Designing a minibinder against single-stranded DNA-binding protein

Target sequence: MQHLEVQIYMNNQVTLVGHIGQDPTSYPFGEGKQVVKFSIAVREYSPNTDEEKTLWFDVDAWNGLGDRVMKAITKGREVVLIGRLSLSTYSKEVNGVTVPVTKPVIKLSSFHLCGRKPEAKPEAEAEKSTSGGRRKKAA

Starting binder: GGEEMSEEAQKKLQELFSKYVNVYLKTGNAELAYEKFKEEVRSNGLLKEYADPEMHFFQDVMQDLKEEERRS

In silico complex, binder last:
């Protein structure tokens, strides 16, 4: 374990601003350890086609940071994520041919909630109940 | 309601995930943990059309745990 004042300036850092795709899911495995998964939708306006594209990123948050995610992040919430871009490569068989597939995964370092006033983004949810936030999480 | 990703299926997956991560932590054998996880997920009918992505998540977690154990 290193001293806390040791600052690791990584050459791998991404910042994403977007909306949470679904409520985070926790995968605990004992002793306070866990990985929490969710996704973020990042809208990208295409100036050449005058179209809006949505980019989806899977995000992993570990251990105590995962707890903060579970407490603060819900579907549809706008957030700023800071993390590392990780490339996960696996093999997939298509018609008997093995092809490599690479999937980006964001390893979360920190996040910040954007705005507390309701943005009224109802188009990206399945069925939002009447609870608008922390009341539901404080149950 | 029949969904492709029901909450019961998700909970069962979380249980199996926890079980086999602990097999890795106990034995140090990531291949064994992965194979047993994969087999039980399949036998429970949890990952029919997306088995590879879900299994890949387990492998990614195993890799991250190995890096954490490497005492930084």

All structures here are computed, and every effect on binding is judged from those models rather than measured.

Problem: A design changes the binder's H to V at position 56, D to L at position 64 and S to M at position 72. Is it predicted to bind better or worse than the starting binder, our first incumbent?

Solution: Much worse. The model cannot place this design reliably on the target. In the incumbent's third helix, H56 hydrogen-bonds to target S88 and rests against Y90, while D64 lies against target W62 and forms a salt bridge with K107. Valine and leucine cannot make those polar bonds, a plausible cause, though neither can be blamed individually. Binder S72 has no regular partner.

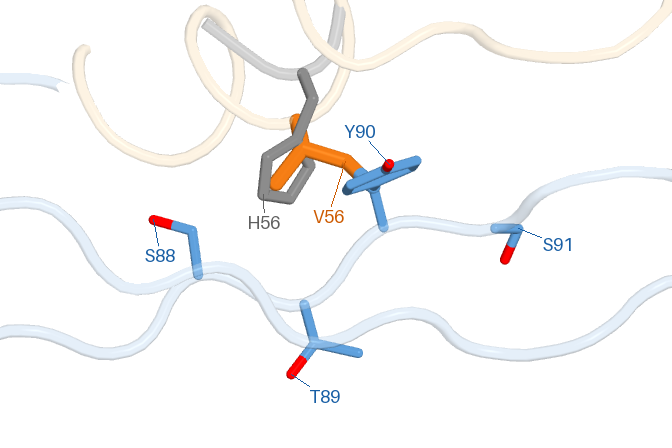
H to V at position 56 near target S88 and Y90, with the old side chain gray, the new one orange and target residues blue. Only one of the repeated predictions is pictured each time, with dashes for its possible hydrogen bonds; the description keeps to bonds found in a majority of the models.

Problem: Would the predictions prefer a design with S to G at position 18 and D to G at position 64 over the incumbent?

Solution: No, the incumbent is expected to bind far better. Again no dependable complex emerges. Glycine removes both the hydroxyl of binder S18, which bonds to the backbone of target P28, and the charge that pairs with target K107. It also tends to destabilize helices, so either contacts or fold could be suffering.

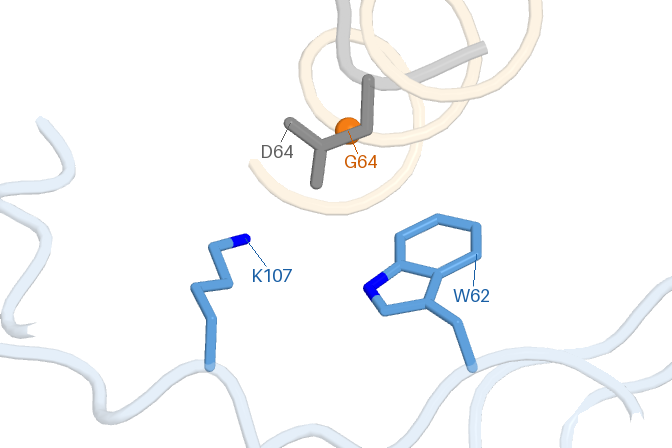
D to G at position 64, with target W62 and K107.

Problem: Hypothetically, would Q to L at position 10 make modelled binding worse or better?

Solution: Better. In the first helix, binder Q10 hydrogen-bonds to target T25, whereas leucine nestles against both T25 and Y27. Nonpolar contact with a threonine methyl and an aromatic ring seems worth more than the bond, even though binder Q14, D52 and H56 each give up a contact. This design becomes the incumbent.

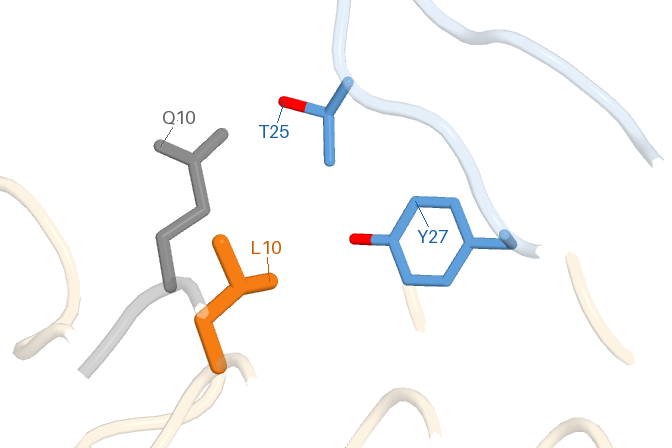
Q to L at position 10, with target T25 and Y27.

Problem: Is F to Y at position 57 likely to hurt the predicted interaction?

Solution: Yes, it likely hurts. Binder F57, in the third helix, sits against target Y27, V35 and K37. Tyrosine keeps Y27 and K37 but loses V35, and the binder moves on the target. Binder D60 gains a salt bridge to K37, while V61 leaves target W62. In this setting, making room for the hydroxyl apparently costs useful nonpolar contact.

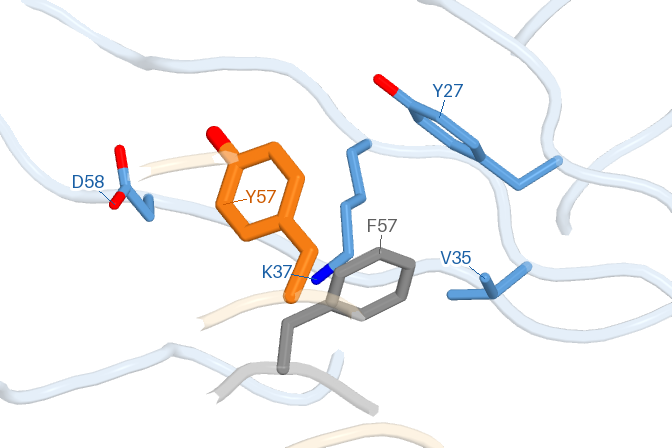
F to Y at position 57, with target Y27, V35, K37 and D58.

Problem: Do L to I at position 13, S to A at position 18 and H to F at position 56 leave predicted binding better or worse?

Solution: Better. Where histidine in the incumbent touches only target Y90, F56 reaches S88, Y90, K103 and V105. A nonpolar ring suits this patch of tyrosine, valine and the hydrocarbon stem of lysine. Binder A18 keeps serine's contact with target F29, and I13 mostly withdraws from target Y27. F56 is the most visible gain, but its effect is not isolated. All three substitutions carry forward.

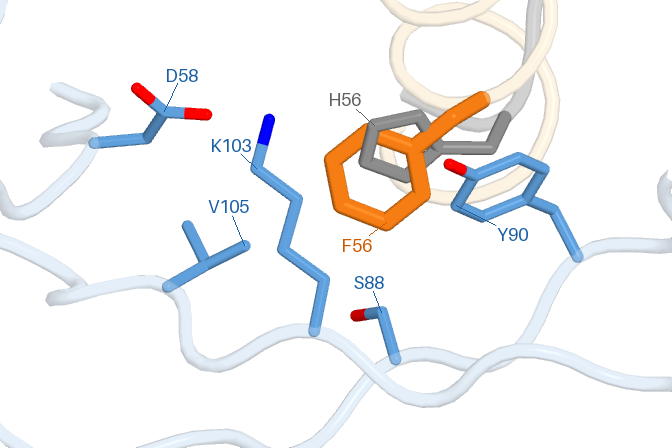
H to F at position 56, with target S88, Y90, K103 and V105.

Problem: Would Y to F at position 34, D to N at position 60 and V to T at position 61 be preferred over the incumbent for engaging the target?

Solution: No, the incumbent is predicted to bind better. Binder D60, in the third helix, hydrogen-bonds to target S88 and pairs with K107, but lies near the target's own negative D60. Asparagine turns that repulsion into a hydrogen bond and keeps S88, yet forfeits the salt bridge. The more polar T61 holds target W62 but loses V35. Either loss could matter, while position 34 stays outside the interface.

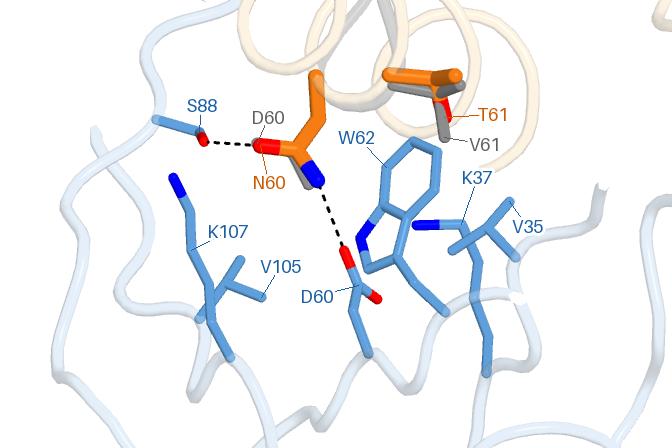
D to N at position 60 and V to T at position 61, with target V35, D60, W62, S88 and K107.

Problem: Would L to T at position 10 and D to I at position 60 make computed binding worse or better?

Solution: Worse. The shorter T10 no longer holds target T25. Isoleucine still touches target S88 but offers neither a hydrogen bond nor a charge for K107. Nearby, binder F56 loses target S88 and V105, and F57 loses V35. Both substitutions remove contacts, so they may share the cost.

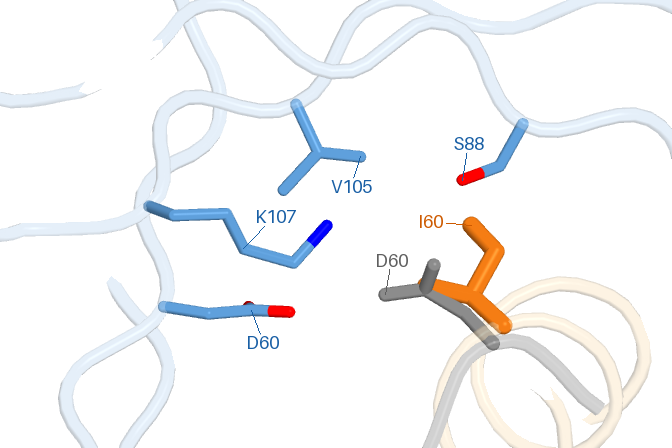
D to I at position 60, with target D60, S88, V105 and K107.

Problem: Is A to E at position 18 expected to hurt the interaction?

Solution: Yes, severely. Alanine in the first helix lies against target F29, and glutamate touches both P28 and F29. However, it brings a charge to nonpolar rings that cannot compensate it. On the third helix, binder F56 also loses target S88 and V105. The site probably prefers a small, uncharged side chain, and touching more residues is no guarantee of improvement.

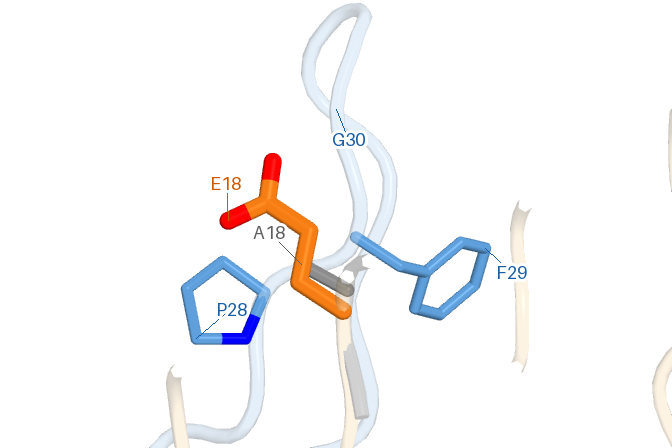
A to E at position 18, with target P28 and F29.

Problem: Is a design with L to T at position 10, D to V at position 52 and D to W at position 64 predicted to bind better or worse than the incumbent?

Solution: Far worse. No trustworthy arrangement is found. Binder D52 has no consistent partner in the incumbent, but L10 touches target T25, and D64 engages W62 and K107. Tryptophan adds bulk and abolishes the salt bridge. Leucine, glycine and tryptophan at position 64 have each accompanied this kind of collapse, which points to the aspartate, although it is never replaced alone.

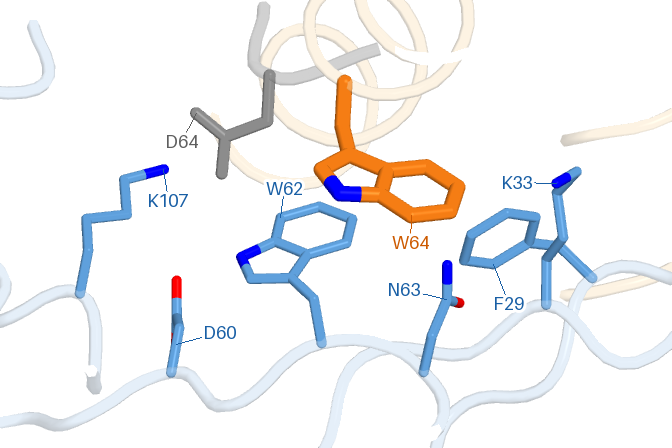
D to W at position 64, with target D60, W62 and K107.

Problem: Would the model favor D to T at position 52, P to L at position 53 and D to E at position 60 over the incumbent?

Solution: No, the incumbent is predicted to bind much better. The longer E60 pairs with target K37 and touches V105, abandoning S88 and K107 while remaining near target D60. The binder repositions, with L10 losing target T25 and F56 losing S88 and V105. Binder T52 stays clear of the target, and L53 only grazes Y27. Length may matter as well as charge at position 60, though replacing the proline could also reshape the third helix.

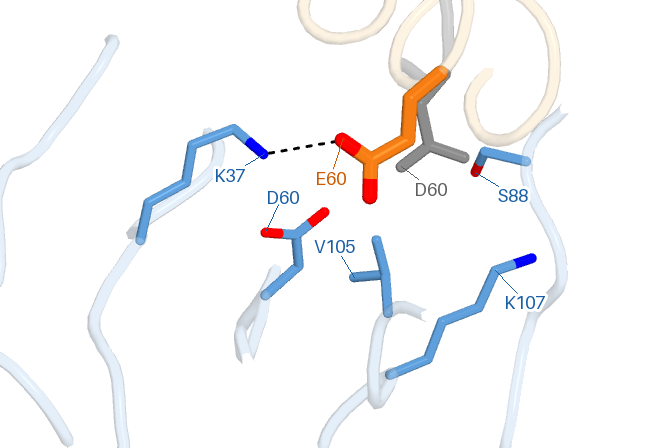
D to E at position 60, with target K37, D60, S88 and K107.

Problem: Would I to A at position 13 together with F to Y at position 57 make predicted binding worse or better?

Solution: Better. Alanine gives up a marginal contact with target Y27. Tyrosine again keeps target Y27 and K37 while losing V35, and the binder settles differently. Binder R42 now forms a salt bridge with target E93, E54 hydrogen-bonds to Y27, and D60 adds a bridge to K37. The same tyrosine hurt earlier, so context matters: perhaps the smaller residue 13 makes room, or the intervening substitutions help. Both substitutions join the incumbent.

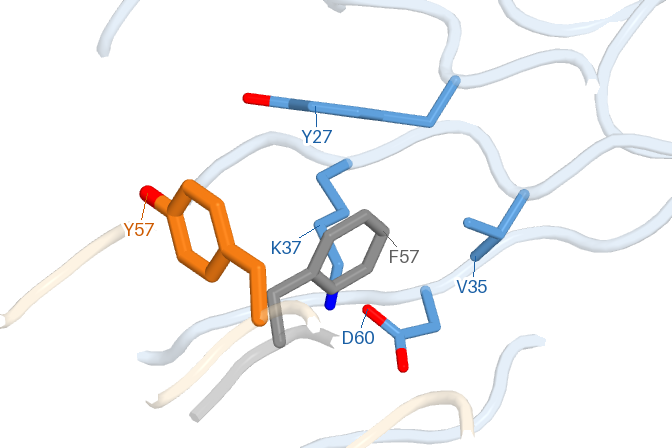
F to Y at position 57, with target Y27, V35, K37 and D60.

Problem: Are E to G at position 3, E to D at position 31 and P to R at position 53 likely to hurt the modelled interaction?

Solution: No, they should help. Binder positions 3, in a loop, and 31, in the second helix, are off the interface, and R53 only brushes target Y27. Binder E54 gains closer contact with Y27, while D64 loses a hydrogen bond to target W62. These small differences do not really explain the improvement. All three substitutions are kept.

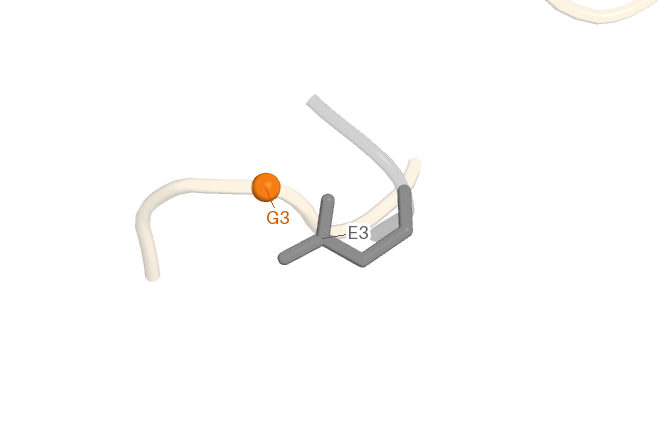
E to G at position 3, with the old binder overlaid on the new pose and no target residue near enough to draw.

Problem: Do A to T at position 18 and L to N at position 25 leave expected binding better or worse?

Solution: Far worse. In the incumbent, both first-helix residues lie against target F29. T18 moves to target Y27, while N25 stays by F29 and hydrogen-bonds to the backbone of P28. The binder slides, separating L10 from target T25 and Q14 from S26 and Y27. New contacts form, but more polar side chains seem a poor way to hold F29.

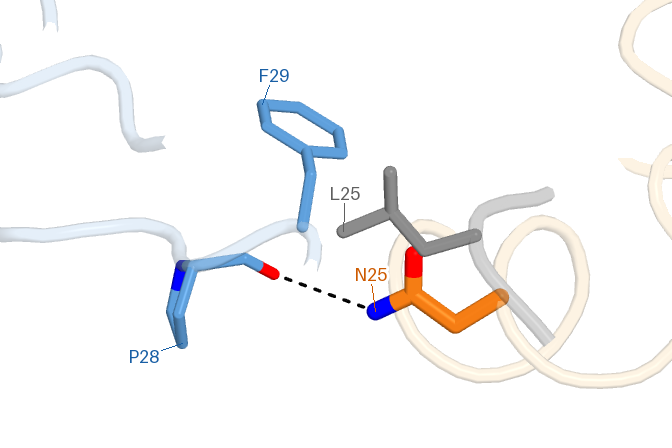
L to N at position 25 with target P28 and F29, the old binder overlaid on the new pose.

Problem: Would N to D at position 44 and E to Q at position 54 be preferred over the incumbent?

Solution: No, predicted binding is about equal. Position 44 lies in a binder loop without a target partner. Q54 loses glutamate's hydrogen bond and most of its contact with target Y27, while binder D60 picks up target V105. The bond therefore looks dispensable here. The incumbent stays.

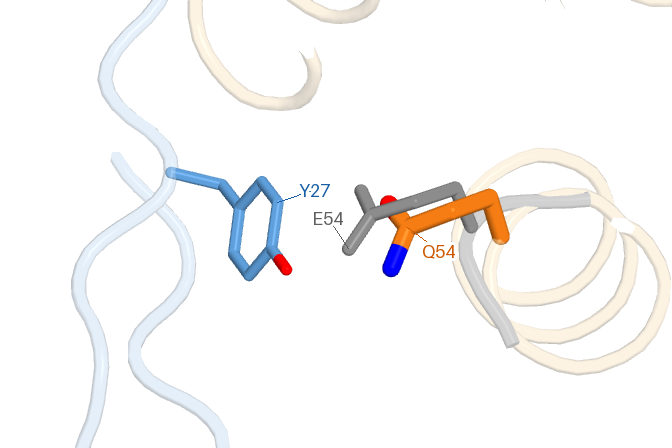
E to Q at position 54, with target Y27.

Problem: Would Q to N at position 14 make computed binding worse or better?

Solution: Worse. From the first helix, binder Q14 hydrogen-bonds to the backbone of target S26 and lies along Y27. Asparagine has the same amide but is one carbon shorter, and only skims S26, Y27 and P28. Reach appears to be the difference.

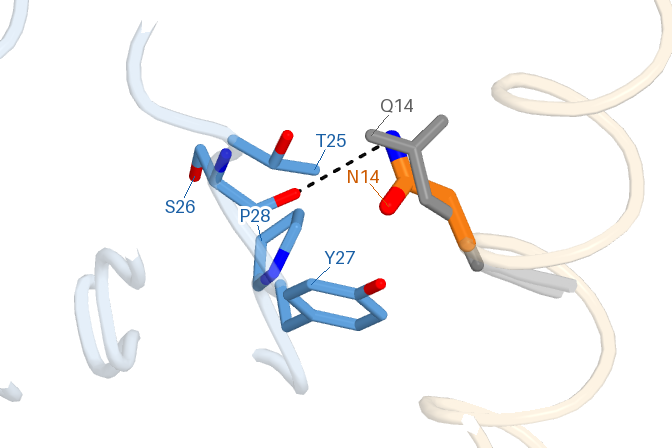
Q to N at position 14, with target S26, Y27 and P28.

Problem: Are Y to V at position 57, D to A at position 60 and R to E at position 71 likely to hurt predicted binding?

Solution: Yes, they likely do. The smaller V57 still meets target Y27 and K37, and position 71 has no regular partner. Alanine, however, loses both salt bridges, to target K37 and K107, and the hydrogen bond to S88. That is the likeliest cause, consistent with the other replacements of binder D60, though none isolates it.

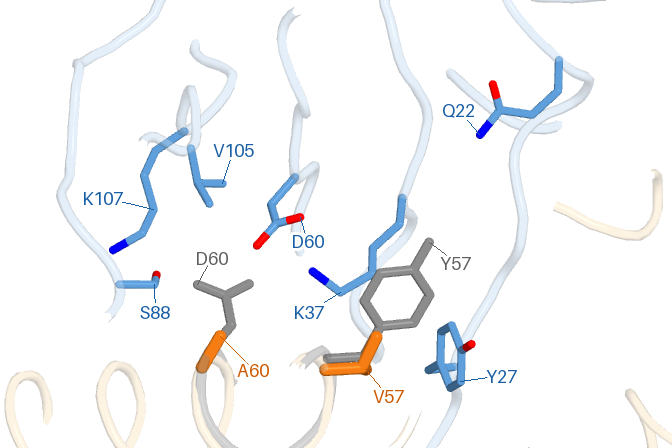
D to A at position 60 and Y to V at position 57, with target Y27, K37, S88 and K107.

Problem: Do G to N at position 2 and V to I at position 21 leave modelled binding better or worse?

Solution: Neither; it looks about the same. Binder position 2 is in a loop clear of the target. In the first helix, isoleucine rests against target F29 just as valine does, so the extra carbon seems tolerated but unrewarded. The incumbent is retained.

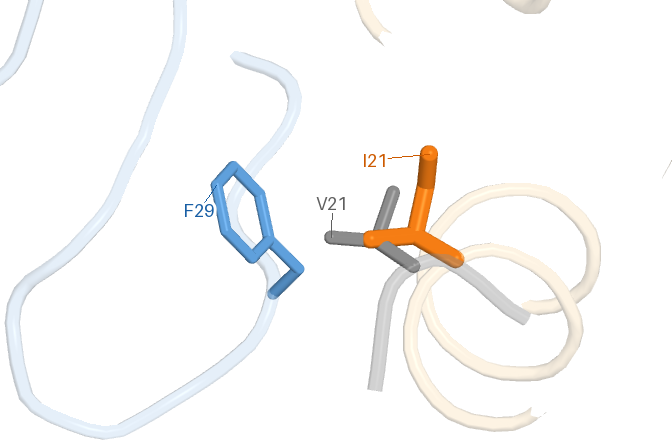
V to I at position 21, with target F29.

The best design overall is the incumbent completed by the substitutions at positions 3, 31 and 53. It has a confidently modelled interface and is predicted to bind far better than the start. It carries G3, L10, A13, A18, D31, R53, F56 and Y57.

Final binder: GGGEMSEEALKKAQELFAKYVNVYLKTGNADLAYEKFKEEVRSNGLLKEYADREMFYFQDVMQDLKEEERRS

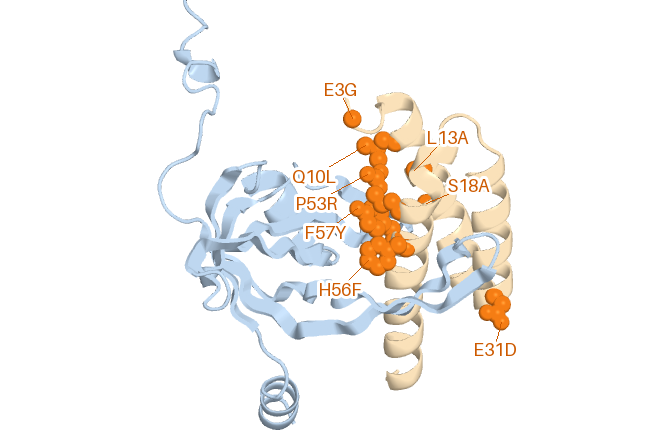
The final complex, with the target pale blue, the binder pale orange and side chains that differ from the start as orange spheres.

The predictions favor a binder that lays two helices across the target's strands. On the first helix, they favor leucine at position 10 against target T25, glutamine at 14 to reach the S26 backbone, and a small alanine at 18 joining nonpolar residues at 21 and 25 around target F29. On the third helix, they favor phenylalanine at 56 against target Y90, K103 and V105, an aromatic ring at 57 between Y27 and K37, and valine at 61 against V35 and W62. Whether tyrosine or phenylalanine suits position 57 depends on the rest of the binder.

They also favor aspartates at binder positions 60 and 64, facing target K107 and, for position 60, K37 and S88, despite the target's nearby D60. That evidence comes from combined substitutions. The changes to avoid are charge or added polarity beside target F29, a shorter side chain at binder position 14, and replacement of either aspartate.